# Reading a nanobody interface, one mutant at a time

The target is an EAL domain-containing protein from Archaea, and the binder is a nanobody.

Target sequence: MSTYKVVFHLYEFKRSQIALSYIHNLFDDLGMDQVDFELVLNGSGVKLMKKESRFKSFLNNIAKRGVTFAVCANSLDDLGIEEEELLDFAEIVSAGVSELVKKQNQGWAYVKP

Starting nanobody, the first template: QVQLVESGGGLVQSGDSLRLSCTASGRGIKFFAMGWYRQAPGKRRELVADIFVFGVIAYADSVKGRFTISRDNTKDTVYLQMNSLKPEDTAVYYCNALEMNSENEYWGKGTQVTVSS

Here is the predicted structure of the unmutated complex.
């Protein structure tokens, strides 16, 4: 059982490096076994999850360690990105904002880097 | 805004070592992810190594254990130490800088590495 539950929100792709550095620091400080961790991506942030993502090695590593990635379907449609273009561990949700509300109602801490 | 200049390429024999350097001017590299890419004739440009601002390093599978990326932010320089070179490492090697907190991306002009058997 984890001690912490946190949902990170990436809205802008350009903030990917900061978001990932915060995830790295949080994991390094608290330990992955102490945290239920989800990254919600909407807006241009969904570009982070494309198969050709420069960050795919880092993303794959933290996915294997239990980080979940929720990708907004509406944002994918807006940008013309097909599900087949995404990294295998990406989980498509109907709306990113709804996922954020659900997690916060479940008592997850909200972090927007 | 940022200019990247690669150096250290050349012609070497299989098994040799070579060290590439990439020096930035205009702005320092402290807040950039730095990377090396390569492009062989008839092939797509591929990532060789990345070093991020927070110190995380990633390598292409084909170079793991042979190549080492490092950075010196005080000299605004990123290095690629290439050991145990093989003919299939022959390519133009490009330095890349991706600015933190933006989509601004900068490329060097490249340096040729040729590995003969």
């Amino acid at each position: 059982m984890s001690t912490y539950k946190v949902v990170f929100h990436l809205y802008e792709f350009k903030r990917s490096q900061i978001a990932l550095s915060y995830i790295h620091n949080l994991f390094d400080d608290l330990g992955m076994d102490q945290v239920d961790f989800e990254l919600v991506l909407n807006g241009s942030g969904v570009k982070l999850m494309k198969k050709e993502s420069r960050f795919k090695s880092f993303l794959n590593n933290i996915a294997k360690r239990g980080v979940t990635f929720a990708v907004c379907a509406n944002s994918l449609d807006d940008l013309g990105i097909e599900e087949e273009e995404l990294l295998d561990f990406a989980e498509i949700v109907s709306a990113g904002v709804s996922e954020l509300v659900k997690k916060q109602n479940q008592g997850w801490a909200y972090v927007k880097p | 805004q940022v200019q990247l200049v690669e150096s250290g390429g050349g012609l070497v024999q299989s098994g040799d070592s070579l060290r590439l350097s990439c020096t930035a001017s205009g702005r320092g590299i402290k807040f950039f992810a730095m990377g090396w890419y390569r492009q062989a004739p008839g092939k797509r440009r591929e990532l060789v190594a990345d070093i991020f601002v927070f110190g995380v390093i990633a390598y292409a599978d084909s170079v793991k254990g042979r190549f080492t990326i490092s950075r010196d932010n005080t000299k605004d320089t990123v290095y690629l130490q290439m050991n145990s070179l093989k003919p299939e490492d022959t390519a133009v090697y490009y330095c890349n800088a991706l600015e933190m907190n933006s989509e601004n991306e900068y490329w060097g002009k490249g340096t040729q590495v040729t590995v003969s058997s």

All structures and outcomes here are computed, with effects judged from modelled interfaces and not by experiment. Binder residues are numbered sequentially along the chain.

## 1. Positions 35 and 53

What happens when the template takes G to R at position 35, in CDR1, and V to A at position 53, in CDR2? The double mutant is expected to be a much weaker binder, so the template stays. In the template, G35 only grazes the target's R54 and V53 only grazes its Q17. The mutant has no reliably modelled pose, so its new contacts cannot be read. One plausible problem is the arginine at position 35, which brings a positive charge towards the target's own arginine.

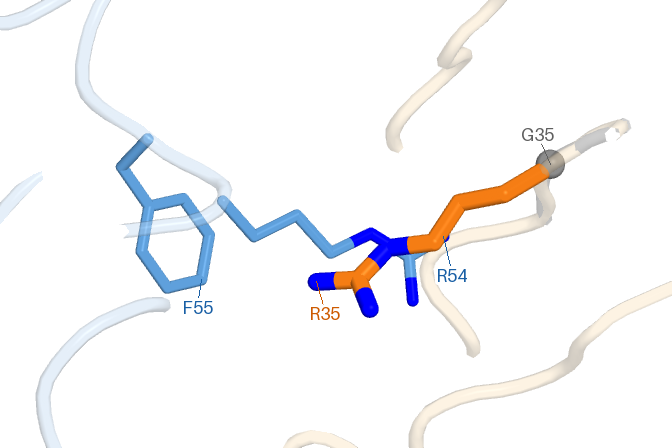
The binder's G to R mutation at position 35 is laid onto the earlier pose near target residues R54 and F55, with the old side chain gray, the new one orange and the target blue. These views use one predicted model apiece and draw its polar contacts as dashes; the discussion ignores those that don't recur across predictions.

## 2. Positions 54 and 102

Can a hydroxyl on the CDR2 aromatic, F to Y at position 54, work alongside a new charge in CDR3, S to D at position 102? Predicted affinity is lower, and the template is kept. F54 lies against L20, S21 and H24 on a target helix, whereas Y54 touches I18 and S21. D102 gains contact with F13, but E103 loses its salt bridge with K47, and L98 and N101 lose hydrogen bonds to Q17 and R15. The added polarity may suit this greasy patch poorly, though the two mutations cannot be separated.

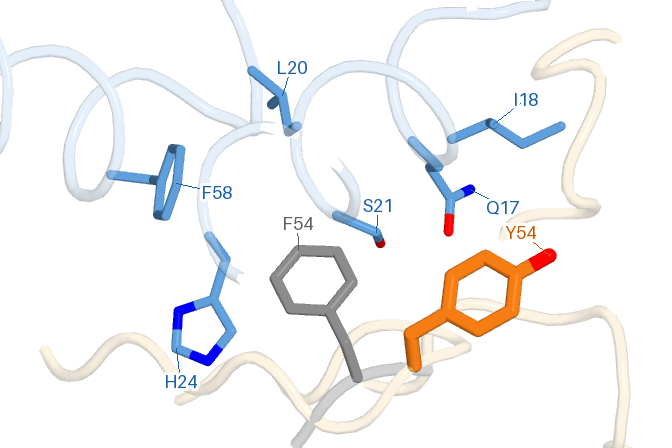
The binder's F to Y mutation at position 54 is shown with target residues Q17, I18, L20, S21, H24 and F58.

## 3. Positions 35 and 50

Does a larger CDR1 side chain, G to Y at position 35, combine well with a longer acid in CDR2, D to E at position 50? The pair is computed to be unfavorable, and the template is unchanged. Y35 does gain contact with the target's R54, including a hydrogen bond to its backbone, and the binder's Y37 bonds to R54 too. But E50 gives up D50's salt bridge with R54 for a hydrogen bond to S57, and E103 loses its salt bridge with K47. The likely cost is lost charge pairing, which the new hydrogen bonds do not seem to repay.

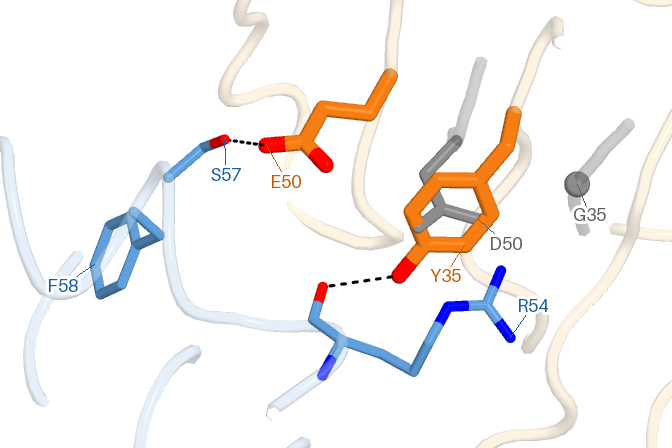
The binder's D to E mutation at position 50 and G to Y at position 35 are shown with target residues R54, S57 and F58.

## 4. Positions 58 and 105

How much depends on a small CDR2 side chain and a CDR3 acid, tested by A to G at position 58 and E to S at position 105? Predicted affinity is essentially unchanged, so the mutant does not replace the template. G58 still just brushes the target's S57, as A58 does. S105 is too short and uncharged to keep E105's salt bridge with R54, and N101 loses its hydrogen bond to R15. Perhaps D50, which also pairs with R54, makes E105 less critical.

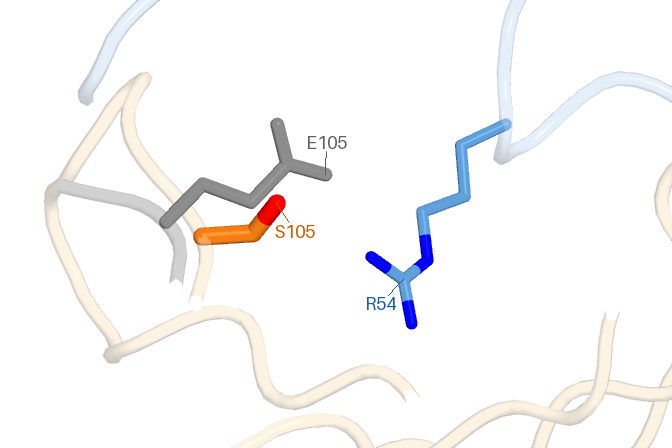
The binder's E to S mutation at position 105 is shown with target residue R54.

## 5. Positions 52 and 98

Could charged side chains replace two hydrophobic ones, with F to E at position 52 in CDR2 and L to R at position 98 in CDR3? Predicted affinity is far lower, and the template stays. F52 rests on the target's F55, while L98 lies against R54 and bonds through its backbone to Q17. No dependable pose emerges for the mutant. The inference is that E52 loses an aromatic partner for F55, while R98 sets positive charge against R54; the test does not say which matters more.

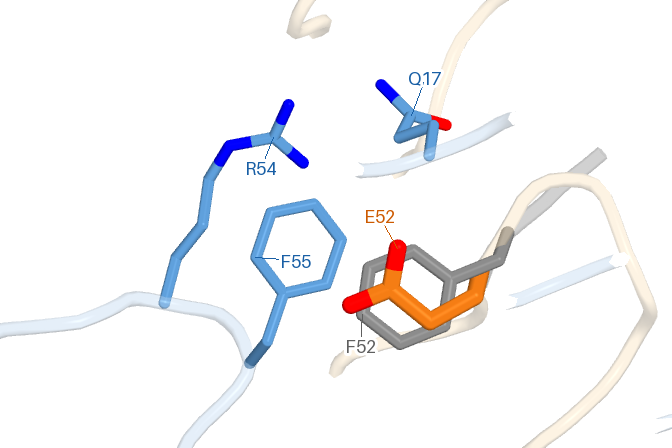
The binder's F to E mutation at position 52 is shown with target residues Q17, R54 and F55.

## 6. Positions 99 and 103

What if two CDR3 acids become neutral, with E to Q at position 99 and E to T at position 103? The mutant is expected to be a weaker binder, so neither mutation is carried forward. E103 touches the target's F13 and forms a salt bridge with K47; T103 touches F13 and K14 but has no charge to offer K47. At position 99, the backbone hydrogen bond to Q17 fades to a light contact. Losing the charge pair is a reasonable partial explanation.

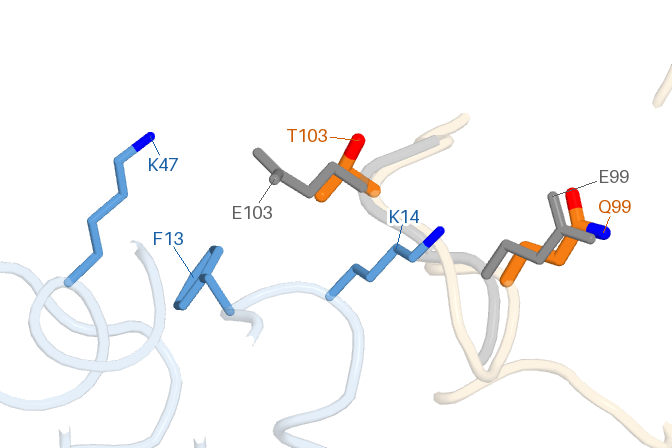
The binder's E to T mutation at position 103 and E to Q at position 99 are shown with target residues F13, K14 and K47.

## 7. Positions 103 and 105

Can CDR3 do without both of its salt-bridging acids, using E to P at position 103 and E to Q at position 105? This mutant is computed to be unfavorable, and the template remains. P103 has no steady contact with the target, where E103 touches F13 and pairs with K47. Q105 merely skims R54, where E105 forms a salt bridge. Both replacements are uncharged, so the loss of two charge pairs probably contributes.

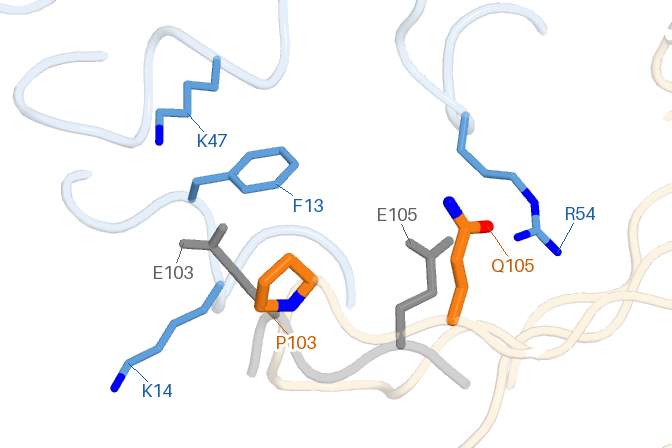
The binder's E to P mutation at position 103 and E to Q at position 105 are shown with target residues F13, K14, K47 and R54.

## 8. Positions 50 and 101

What follows from reversing a CDR2 charge, D to R at position 50, while placing an aromatic in CDR3, N to F at position 101? Predicted affinity drops sharply, and the template holds. D50 forms a salt bridge with the target's R54; N101 bonds to R15 and touches I18. The mutant's pose is too uncertain to show what replaces these contacts. An arginine at position 50 would turn attraction to R54 into repulsion, a likely source of trouble, though F101 may add to it.

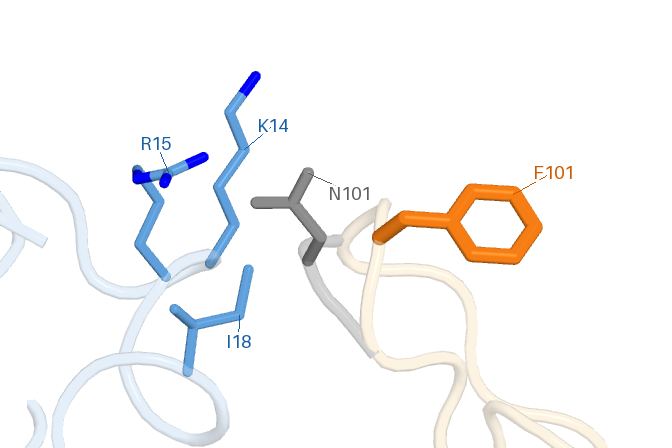
The binder's N to F mutation at position 101 is laid onto the earlier pose near target residues K14, R15 and I18.

## 9. Positions 56 and 101

Is there room for a slightly larger CDR2 side chain, V to L at position 56, together with a longer CDR3 amide, N to Q at position 101? The combination is expected to reduce affinity, so the template is retained. L56 keeps V56's contacts with the target's H24 and F58. Q101 moves to K14, giving up R15 and I18, while L98 loses its backbone hydrogen bond to Q17. F52, V53 and M100 pick up other contacts, so the binder appears to resettle without a predicted benefit; the contacts do not single out a cause.

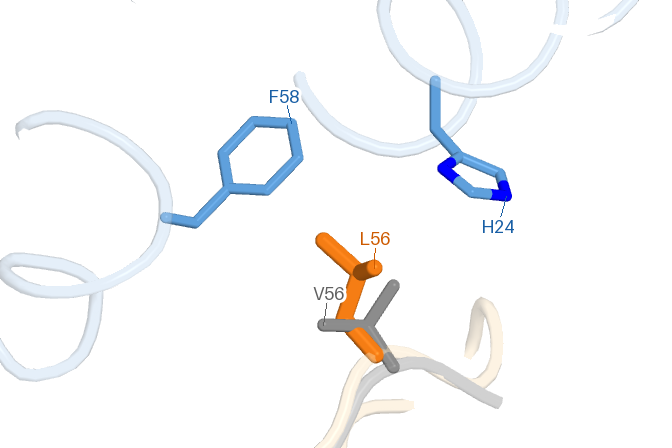
The binder's V to L mutation at position 56 is shown with target residues H24 and F58.

## 10. Positions 53 and 54

What does trimming two neighboring CDR2 side chains do, with V to A at position 53 and F to L at position 54? Predicted affinity is higher, and both mutations pass into the new template. A53 now makes a backbone hydrogen bond to the target's Q17. L54 touches only S21, fewer residues than F54 did, yet F52 gains Q17 and L20, and V56 gains S21. Smaller side chains may let the loop sit closer, which would outweigh the loss of L98's backbone hydrogen bond to Q17.

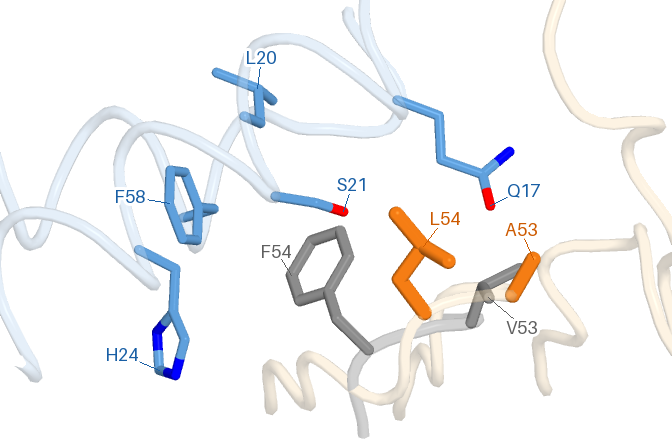
The binder's F to L mutation at position 54 and V to A at position 53 are shown with target residues Q17, L20, S21, H24 and F58.

## 11. Positions 54 and 101

Starting from that template, what do L to M at position 54 in CDR2 and N to G at position 101 in CDR3 bring? The pair is expected to enhance affinity, and both mutations join the template. M54 reaches Y22 as well as S21 on the target helix, consistent with a longer, flexible hydrophobic side chain. G101 gives up N101's hydrogen bond to R15 and its packing on I18, while framework residue L47 gains contact with R54. The two contributions remain entangled.

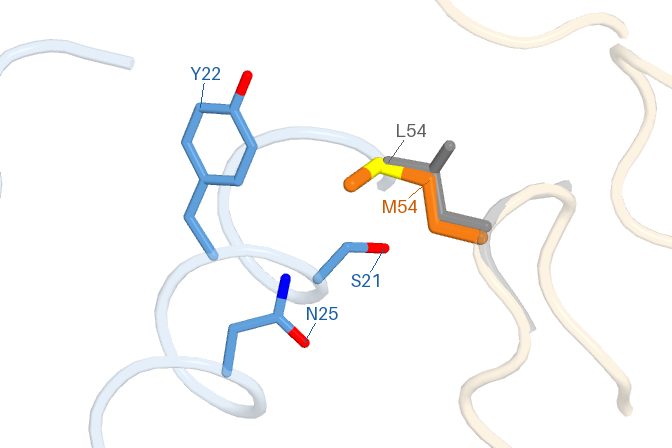
The binder's L to M mutation at position 54 is shown with target residues S21, Y22 and N25.

## 12. Positions 99 and 103

How does the updated template respond to E to Q at position 99 and E to P at position 103, both in CDR3? The mutant is expected to be a far weaker binder, and the template is not replaced. E103 now touches the target's F13 and K14 and forms a salt bridge with K47, while E99 makes only slight contact with Q17. The mutant lacks a trustworthy pose. Proline cannot supply the charge that pairs with K47, which may explain part of the fall.

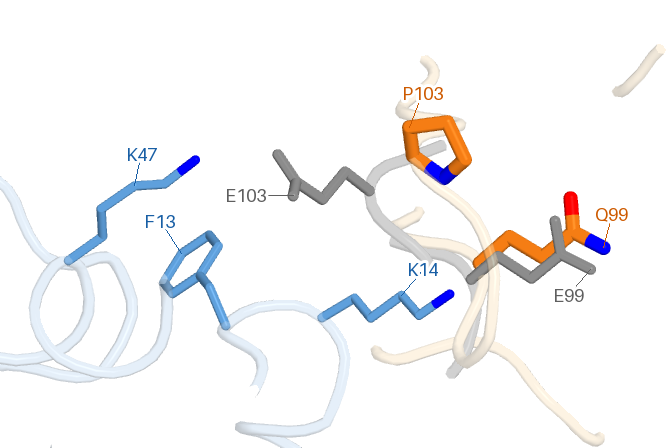
The binder's E to P mutation at position 103 and E to Q at position 99 are laid onto the earlier pose near target residues F13, K14 and K47.

## 13. Positions 55 and 99

Does adding an acid in CDR2, G to D at position 55, offset removing one in CDR3, E to Q at position 99? Predicted affinity is much lower, so the template persists. G55 has no lasting contact with the target, and E99 meets Q17 only lightly. With no firm pose for the mutant, the contacts leave this large loss unexplained.

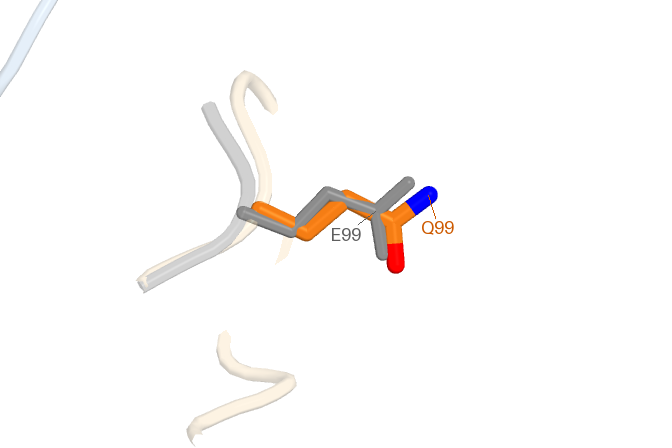
The binder's E to Q mutation at position 99 is shown, with no target residue close enough to be drawn.

## 14. Positions 57 and 103

What if a CDR2 residue facing away from any steady target contact changes from I to T at position 57, while CDR3 takes E to P at position 103? The double mutant is computed to be strongly unfavorable, and the template stands. I57 has no direct interface role to lose, whereas E103 has its salt bridge with K47 and its contacts with F13 and K14. The mutant's pose is unresolved, but loss of the acid is again a plausible contributor.

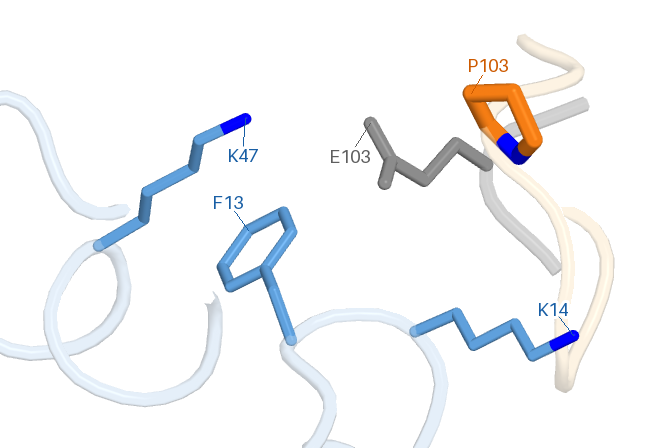
The binder's E to P mutation at position 103 is shown with target residues F13, K14 and K47.

## 15. Positions 55 and 103

Does the same CDR3 proline, E to P at position 103, fare differently beside G to D at position 55 in CDR2? The pair is expected to reduce affinity greatly, leaving the template as it was. D55 introduces a charge where glycine has no steady target contact, while P103 removes the one that pairs with the target's K47. That missing pair may matter, but without a confident model the two effects cannot be divided.

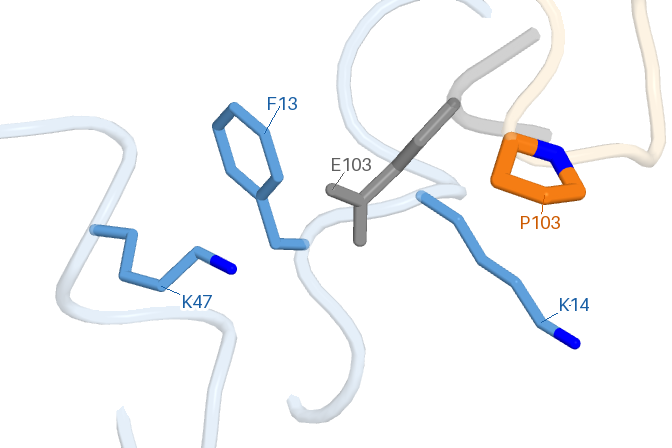
The binder's E to P mutation at position 103 is laid onto the earlier pose near target residues F13, K14 and K47.

## 16. Positions 57 and 99

Can two residues with little or no target contact be changed together, I to T at position 57 in CDR2 and E to Q at position 99 in CDR3? Predicted affinity is lower, and the template is kept. T57, like I57, has no steady contact, and Q99 brushes the target's Q17 just as E99 does. The listed contacts therefore do not explain the decline.

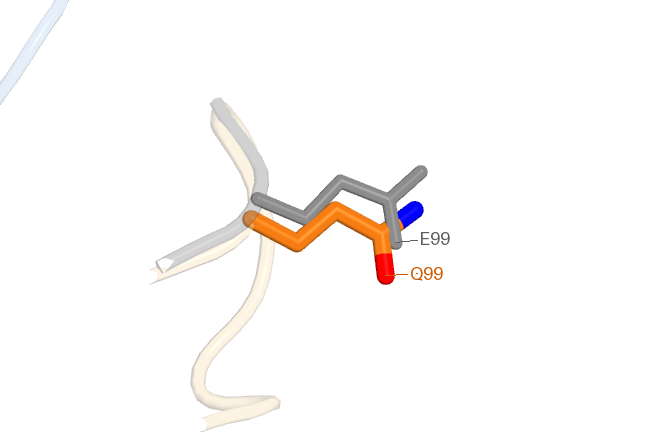
The binder's E to Q mutation at position 99 is shown, with no target residue close enough to be drawn.

## 17. Positions 53 and 98

How do a small polar CDR2 side chain, A to S at position 53, and a shortened CDR3 one, L to A at position 98, perform together? The mutant is expected to be a far weaker binder, so the template survives. S53 preserves the backbone hydrogen bond to the target's Q17. A98, however, only skims Q17 and R54, where L98 packs firmly on R54, and A58 loses contact with F58. The reduced hydrophobic surface at position 98 is the more visible change.

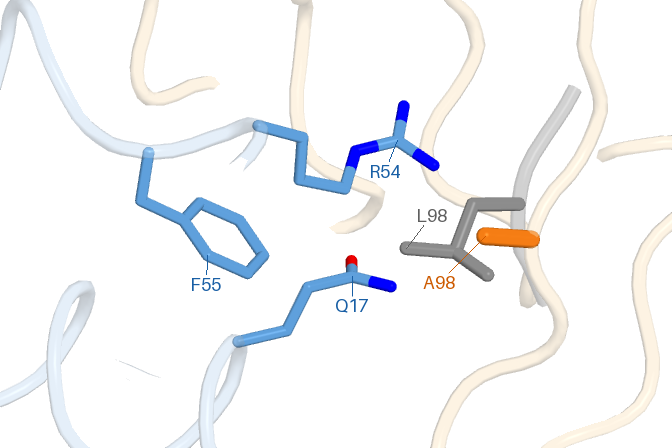
The binder's L to A mutation at position 98 is shown with target residues Q17, R54 and F55.

## 18. Positions 98 and 102

Could rings serve in CDR3, with L to H at position 98 and S to Y at position 102? This mutant is computed to be highly unfavorable, and the template is unchanged. L98 packs on the target's R54, while S102 barely meets K14. No reliable pose shows where the new rings go. Histidine is more polar than leucine and may replace that packing poorly, but Y102 could also contribute.

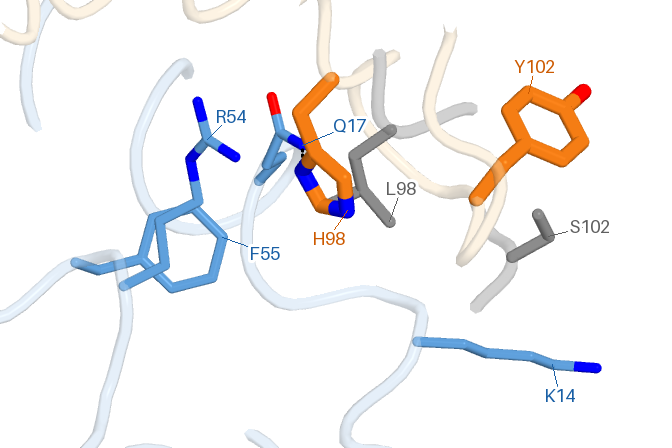
The binder's L to H mutation at position 98 and S to Y at position 102 are shown with target residues K14, Q17, R54 and F55.

## What this target wants from a binder

The best design overall is the template formed in the eleventh trial, carrying V to A at position 53, F to M at position 54 and N to G at position 101. Its predicted affinity is far higher than that of the starting nanobody.

Final nanobody sequence: QVQLVESGGGLVQSGDSLRLSCTASGRGIKFFAMGWYRQAPGKRRELVADIFAMGVIAYADSVKGRFTISRDNTKDTVYLQMNSLKPEDTAVYYCNALEMGSENEYWGKGTQVTVSS

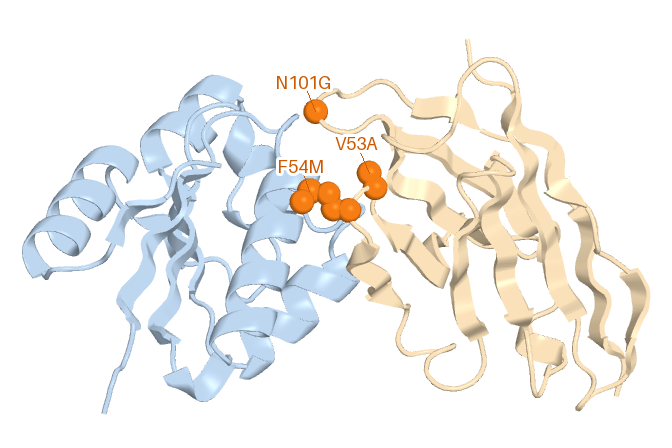
The whole final complex shows the target in pale blue and the binder in pale orange, with side chains that differ from the start as orange spheres.

The predictions favor acids facing the target's positive residues: D50 and E105 pair with R54, and E103 pairs with K47. Every mutant that changes D50 or E103 is predicted to be worse, though always alongside another mutation. E105 looks more tolerant, since its change to S, made with A58G, leaves predicted affinity about the same.

Between these charges, the target favors hydrophobic contact. F52 meets Q17, L20 and F55, and L98 packs on R54; arginine, alanine and histidine at position 98 all appear in much weaker predicted mutants. At position 54, leucine and then methionine accompany gains, while tyrosine accompanies a loss. Position 53 favors a small residue whose backbone can bond to Q17, though alanine there did not rescue the mutant with R35. At position 101, glycine accompanies a gain, whereas phenylalanine and glutamine accompany losses.

The predictions advise against placing new positive charge near R54 or removing the acid that meets K47. They also urge caution where contacts are sparse: mutants changing G55, I57 or E99 are all predicted to be weaker, for reasons the contacts do not settle. Because every trial pairs two mutations, these are preferences to test, not isolated effects.